# Side-chain recognition between a minibinder and UPF0200 protein ENI53_00170

The target, UPF0200 protein ENI53_00170: MKAIAFTGLPGAGKTEAVNIAKELGIKVVSMGDEVRNETMARGFELNDSNVGRVADEMREKYGKDIWAKKCLKKIKNNEIVVIDGIRNIEEVETFKNAIRNFILIAIHASPSTRYERLMNRRRKDDSTKIEDLKKREKRELAWGIGNVIAMADIIVVNEGSLEEFREKIMEILKN

The starting minibinder: MTAAQQILRWLRELKRQIRNAPNEEDREYWEELFQYYVAVFRALHANSDGDDDDVEEFEDILQ

Structure prediction before any mutation:
């Protein structure tokens, strides 16, 4: 069993990397999907505020690695799995303890590039504002994503073209 | 431009955002992001022989 995990701030390129894995037919397990499933099970609408609050409440009640544990239940003895949404060191430790060949990849882009990407995705709805994006980032920083960076095995800078980024990710996923 | 040089450029821009923040809430936000990208530079540098000029620039930015 081999697992490749992507981490990074919103707008860094995680969505693109996950989509590339899906295009290659690689199984993807997402902590974000687990949070959304729990949010819906509680009867809440899927918006950033509800999702973030549920994520935090579950961490407080069941431990900082609760979403990693939920993801692990969906991983079989597959040859390659991509794990999406690592935000703290407890999650990394839980995956490393359960998966012998675990590789953590941190994806980075400048704040301005990330904001442009996030604002372009949200322009369909006039309610999206830069302050809402800052709140999302503050929440993720509070989850401990900054400490995860020290555990990364590979760092990928995504400031260039989508094609350059796809080539880097394809190379990593094929290895 | 290397990854280290790119991250140093981002750190300089974040310092400017901190300096120019219109209120304390915005300043704290930019400071949190600055610390995140400080961690990025340190992680990158720990795995390689860094350029002495890059390390000197990093230390200057931290002042």
């Amino acid at each position: 069993m081999k697992a490749i995990a992507f981490t990074g701030l919103p707008g860094a390129g995680k969505t693109e990397a996950v989509n590339i894995a899906k295009e290659l037919g690689i199984k993807v397990v997402s902590m974000g999907d687990e949070v959304r499933n729990e949010t819906m099970a509680r009867g809440f609408e899927l918006n950033d505020s509800n999702v973030g609050r549920v994520a935090d409440e579950m961490r407080e009640k069941y431990g900082k690695d609760i979403w990693a544990k939920k993801c692990l239940k969906k991983i079989k003895n597959n040859e390659i799995v991509v794990i999406d949404g690592i935000r703290n060191i407890e999650e990394v430790e839980t995956f490393k303890n359960a998966i012998r060949n675990f590789i953590l990849i941190a994806i980075h882009a400048s704040p301005s590039t990330r904001y442009e990407r996030l604002m372009n995705r949200r322009r369909k709805d006039d309610s999206t504002k830069i302050e809402d994006l800052k709140k999302r980032e503050k929440r993720e920083l509070a989850w401990g994503i900054g400490n995860v960076i020290a555990m990364a095995d590979i760092i990928v800078v995504n400031e260039g073209s989508l094609e350059e980024f796809r080539e880097k990710i394809m190379e990593i996923l094929k290895n | 431009m290397t990854a280290a040089q790119q991250i140093l450029r981002w750190l300089r821009e974040l310092k400017r955002q901190i300096r120019n923040a219109p209120n304390e809430e915005d300043r704290e936000y930019w400071e949190e992001l600055f610390q995140y990208y400080v961690a990025v530079f340190r992680a990158l540098h720990a795995n390689s022989d860094g350029d002495d000029d890059d390390v000197e620039e990093f230390e200057d930015i931290l002042q």

Nothing was measured: every structure and every effect on binding was predicted by a model.

Candidate 1. The variant with W to N at position 10 and E to Y at position 32 was predicted to lose much affinity and was dropped. On the binder's first helix, W10 had covered target H108, A109, S110, V157 and E159, whereas E32, on the second, only grazed the target. Losing the broad ring was the likelier cause, but no reliable bound structure emerged.

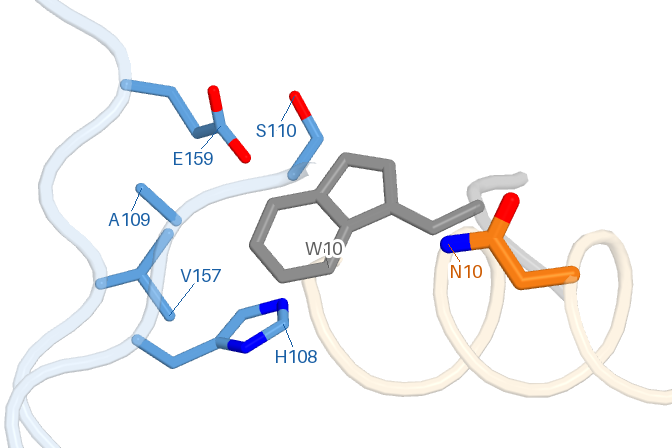
W to N at position 10 beside target H108, V157 and E159, with the old side chain gray, the new one orange and target residues blue. Each close-up shows one of several predicted models, with close polar atoms joined by dashes; only those that persist from model to model count as bonds in the text.

Candidate 2. Incorporating L to K at position 44 reduced predicted affinity, so leucine stayed. Both side chains lay against target I155, but lysine brought a charge to a hydrophobic contact, probably at some cost in hydration. Nearby, binder A43 lost its contact with target I149.

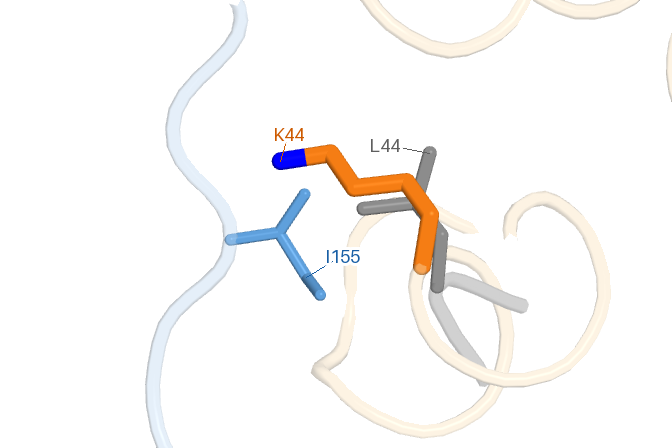
L to K at position 44 beside target I155.

Candidate 3. With E to D at position 25 and Y to L at position 36, the modelled interaction lost much strength against the parent sequence, which was retained. Either acid at binder position 25 merely brushed target K138. Binder Y36, however, had spanned target L9, H108, L141, I145, G146 and I149, and hydrogen-bonded to H108. Leucine reached only G146 and I149, apparently leaving this largely hydrophobic patch underfilled.

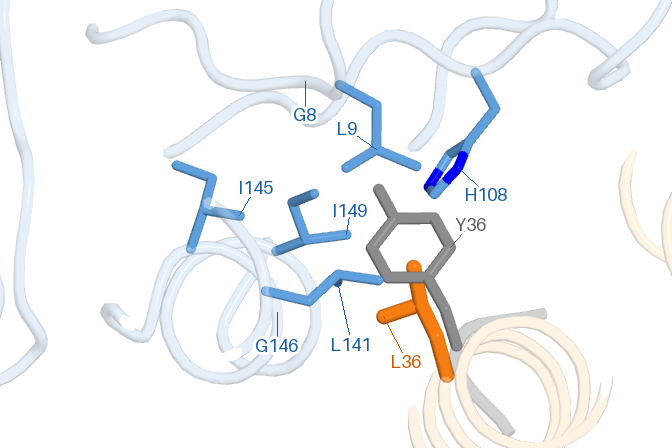
Y to L at position 36 among target L9, H108, L141, I145, G146 and I149.

Candidate 4. Predicted affinity after V to A at position 40 improved, and this became the parent sequence. Alanine still met target H108, and binder N47 gained contact with target D153. The smaller side chain may have eased the seating of the second helix. The contacts alone did not explain the gain, since binder D26 lost its salt bridge to target K134, and binder Y36 its hydrogen bond.

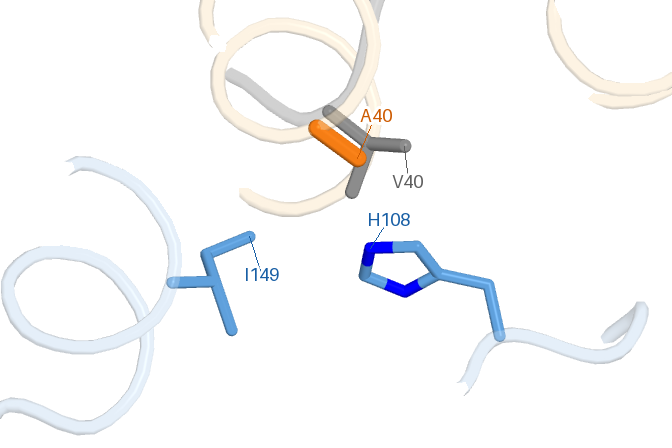
V to A at position 40 beside target H108 and I149.

Candidate 5. The variant with A to V at position 43 roughly kept its predicted affinity and was not adopted. Alanine touched target A150, and valine extended to A152 and I155 as well. The wider nonpolar contact brought no evident benefit.

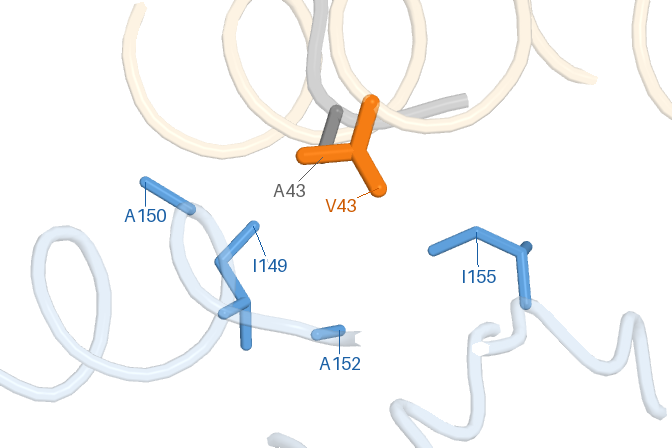
A to V at position 43 beside target A150, A152 and I155.

Candidate 6. Incorporating E to A at position 32 and L to W at position 33 sharply reduced predicted affinity, and neither edit was kept. Binder L33 had rested on target P111, whereas tryptophan met H108, G146, I149 and A150 in a different binding pose. Its bulk may not have fitted the original arrangement, although the loss of the binder's lightly engaged E32 could also have mattered.

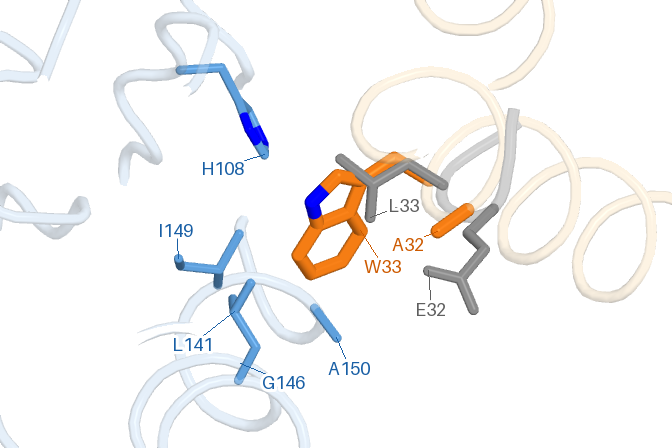
L to W at position 33 and E to A at position 32 near target H108, L141 and I149, with the old binder laid onto the new pose.

Candidate 7. With A to E at position 3, Q to Y at position 6 and W to F at position 10, the modelled interaction kept about the strength of the parent sequence, which stayed. The binder sat differently: its Y6 met target I154, its F10 met target I154 and I155, and its E3 made no lasting contact. This rearrangement obscured how each edit would suit the original site.

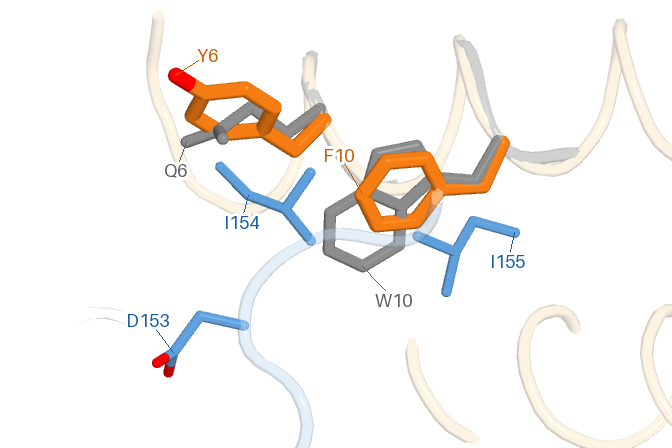
W to F at position 10 and Q to Y at position 6 near target D153, I154 and I155, with the old binder laid onto the new pose.

Candidate 8. Computed affinity after L to I at position 14 and L to A at position 44 improved, and both edits were carried forward. Binder I14 settled against target P111, which leucine had only skimmed, and binder W30 joined it there. Binder A44 preserved the contact with target I155 without the charge that lysine had introduced. Closer packing around the proline plausibly helped, but neither edit was tested alone.

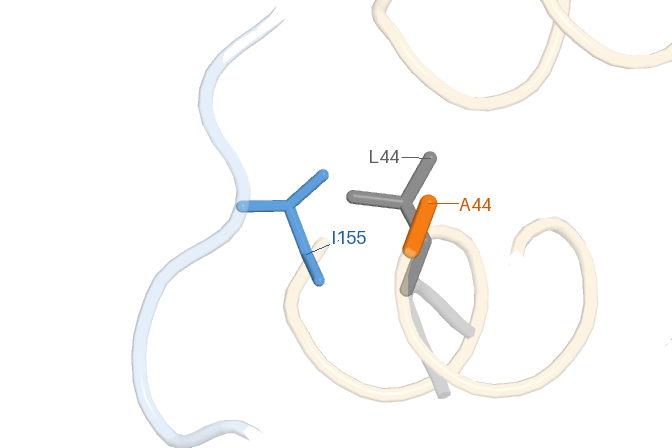
L to A at position 44 beside target I155.

Candidate 9. The variant with W to F at position 10, A to T at position 39 and A to V at position 43 gained predicted affinity and became the parent sequence. Phenylalanine covered the same target residues as tryptophan. Threonine added target A150 to an existing contact with I149, and valine firmed up faint contacts with target A150 and I155. Binder E13 also engaged target P111 and hydrogen-bonded to S112. Fuller packing around target A150 may have contributed, though valine alone had made little difference earlier.

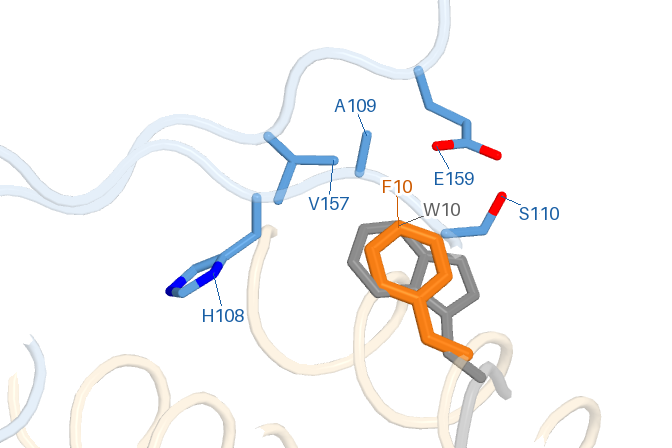
W to F at position 10 beside target H108, A109, S110, V157 and E159.

Candidate 10. Incorporating A to V at position 3, F to E at position 10 and N to L at position 47 greatly reduced predicted affinity, and all three were dropped. Binder E10 hydrogen-bonded to target H108, but replaced an aromatic face with a negative charge near target E159, a probable source of repulsion. Binder L47 exchanged a hydrogen bond to the backbone of target D153 for packing along D153, I154 and I155. Neither this nor the contact of binder V3 with target V157 rescued the design.

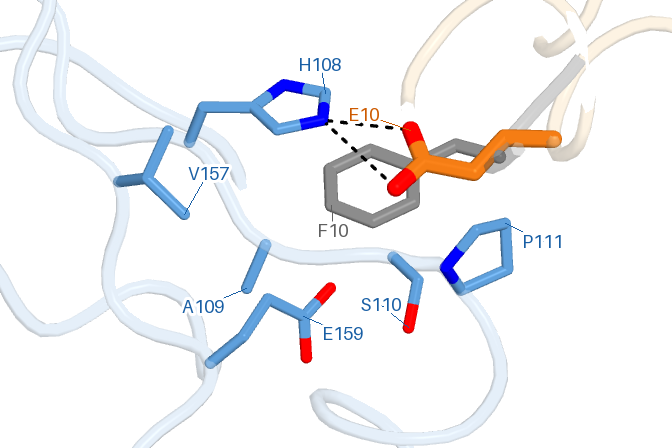
F to E at position 10 beside target H108, S110, P111 and E159.

Candidate 11. With A to P at position 4 and Q to Y at position 6, the modelled interaction roughly matched the parent sequence in strength, and neither edit was adopted. Binder position 4 had no stable target contact in either form, and proline was perhaps tolerated because it lay near the start of the helix. Tyrosine kept the contact with target V157 and added E159, without apparent benefit.

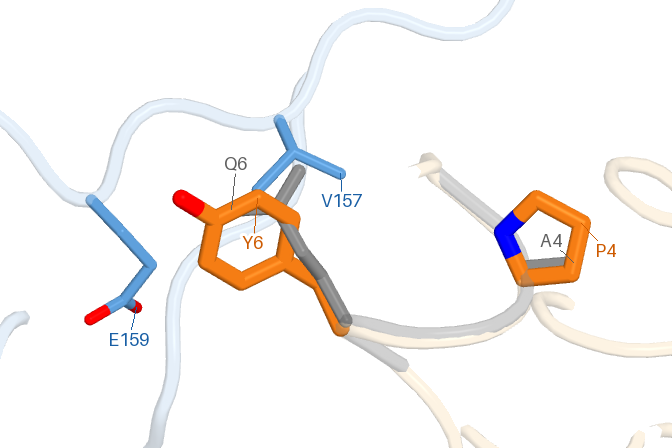
Q to Y at position 6 and A to P at position 4, with target V157 and E159.

Candidate 12. Predicted affinity after E to W at position 13, Y to H at position 29 and A to G at position 40 fell steeply, so the parent sequence stood. Hydrogen bonds from binder E13 to target S112, and from binder Y29 to target Y115 and E137, disappeared. In the altered pose, tryptophan met target V157, histidine met target P111, and glycine made no steady contact. Lost polar pairing and glycine's tendency to loosen helices were both plausible causes.

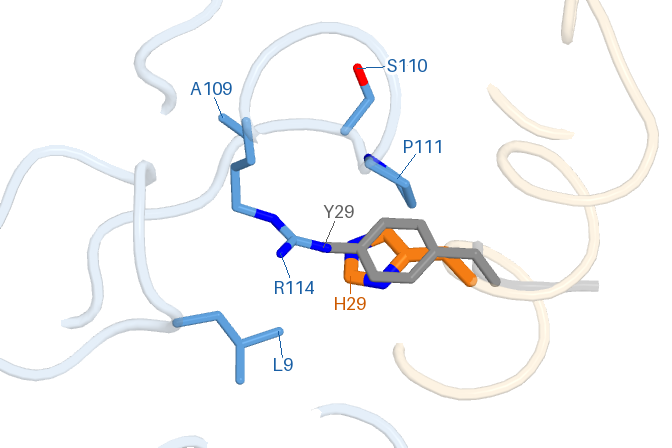
Y to H at position 29 near target L9, P111 and R114, with the old binder laid onto the new pose.

Candidate 13. The variant with Q to W at position 6, L to V at position 33 and Y to W at position 36 lost much predicted affinity and was set aside. Binder W6 added target E159, but the shorter V33 hardly reached target P111, and binder W36 lost target I145 despite its size. Together with candidate 3, this suggested that position 36 depended on shape more than bulk, although neither candidate isolated it.

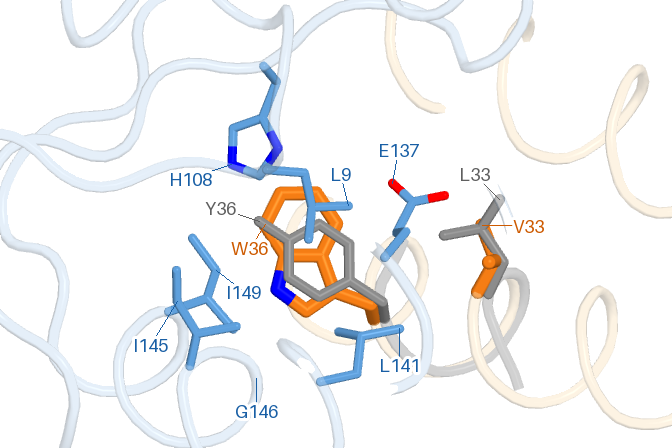
Y to W at position 36 and L to V at position 33 among target L9, H108, L141, I145 and I149.

Candidate 14. Incorporating F to W at position 10 left predicted affinity about the same, and phenylalanine stayed. Both rings covered target H108, A109, S110, V157 and E159. Binder E13 lost its packing on target P111 and its hydrogen bond to the S112 backbone without evident cost. This reversal suggested that the gain in candidate 9 owed more to position 39, alone or with 43.

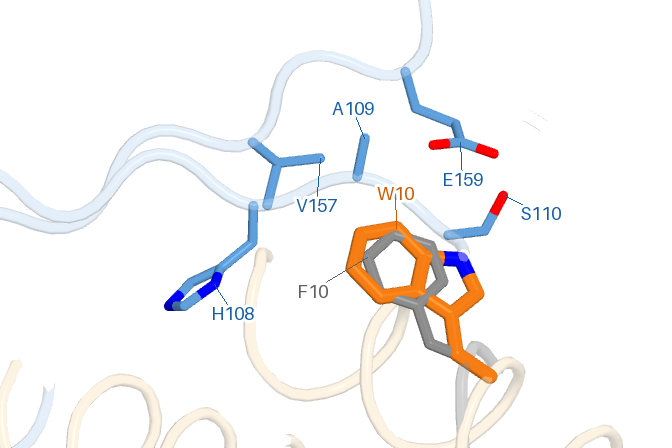
F to W at position 10 beside target H108, A109, S110, V157 and E159.

Candidate 15. With F to L at position 10, E to N at position 13 and A to R at position 40, the modelled interaction was far weaker than that of the parent sequence, which was retained. The binder shifted, placing leucine on target I155 and asparagine on target V157, while arginine hydrogen-bonded to the backbone of target A150. Arginine was probably too large for alanine's place against target H108, and losing the aromatic ring may have compounded the problem.

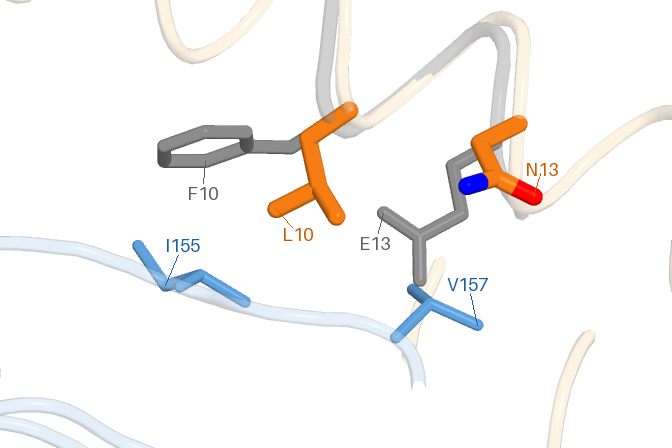
F to L at position 10 and E to N at position 13 near target I155 and V157, with the old binder laid onto the new pose.

Candidate 16. Computed affinity after A to E at position 3 and N to K at position 47 was greatly reduced, and both edits were discarded. The pose changed, and neither new side chain held a target contact. Losing the hydrogen bond from binder N47 to the backbone of target D153 may have mattered. However, binder E3 had also accompanied a changed pose in candidate 7, so the cause remained uncertain.

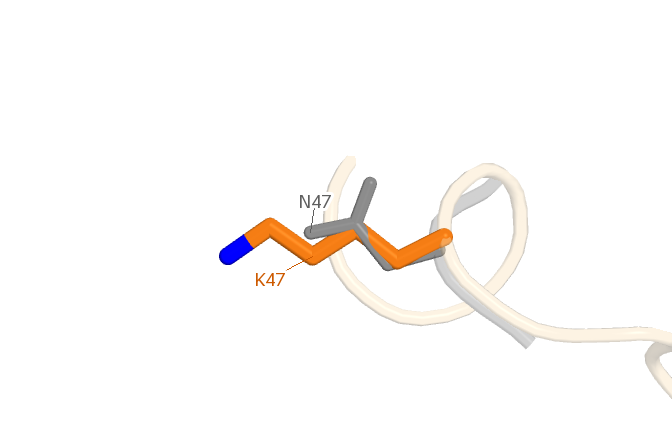
N to K at position 47, with the old binder laid onto the new pose.

The best design overall was candidate 9, which had a confidently modelled interface and was predicted to bind far better than the start. It carried W to F at position 10, L to I at position 14, A to T at position 39, V to A at position 40, A to V at position 43 and L to A at position 44.

Its sequence: MTAAQQILRFLREIKRQIRNAPNEEDREYWEELFQYYVTAFRVAHANSDGDDDDVEEFEDILQ

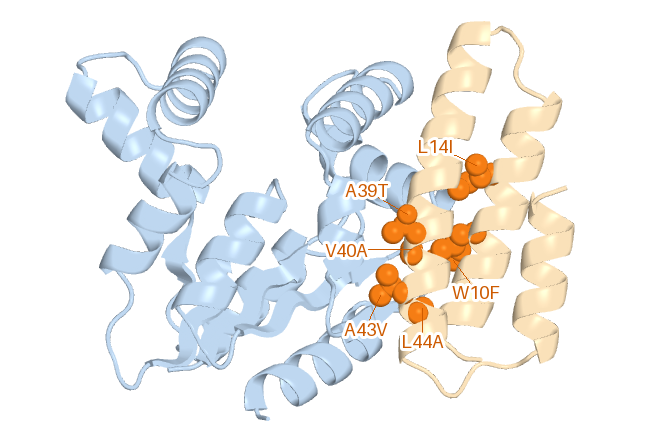
The whole final complex, with the target pale blue, the binder pale orange and side chains that differ from the start as orange spheres.

For this target, the predictions favored two aromatic anchors: phenylalanine or tryptophan at binder position 10, across target H108 to S110, V157 and E159, and tyrosine at position 36, on the hydrophobic patch around target L141 and I149. They favored nonpolar packing on target P111, supplied by binder I14, W30, L33 and Y37. Further along the second helix, compact side chains suited the surface: alanine at 40 against target H108, with threonine at 39, valine at 43 and alanine at 44 along target I149, A150 and I155. The favored design also kept hydrogen bonds from binder Y29 to target Y115 and E137, from binder Y37 to target A109 and R114, and from binder N47 to target D153, though none was tested separately.

The predictions disfavored lysine at binder position 44. Less certainly, because the edits came in groups, they disfavored non-aromatic residues at 10, tryptophan or valine at 33, glycine or arginine at 40, and replacement of binder Y29, Y36 or N47.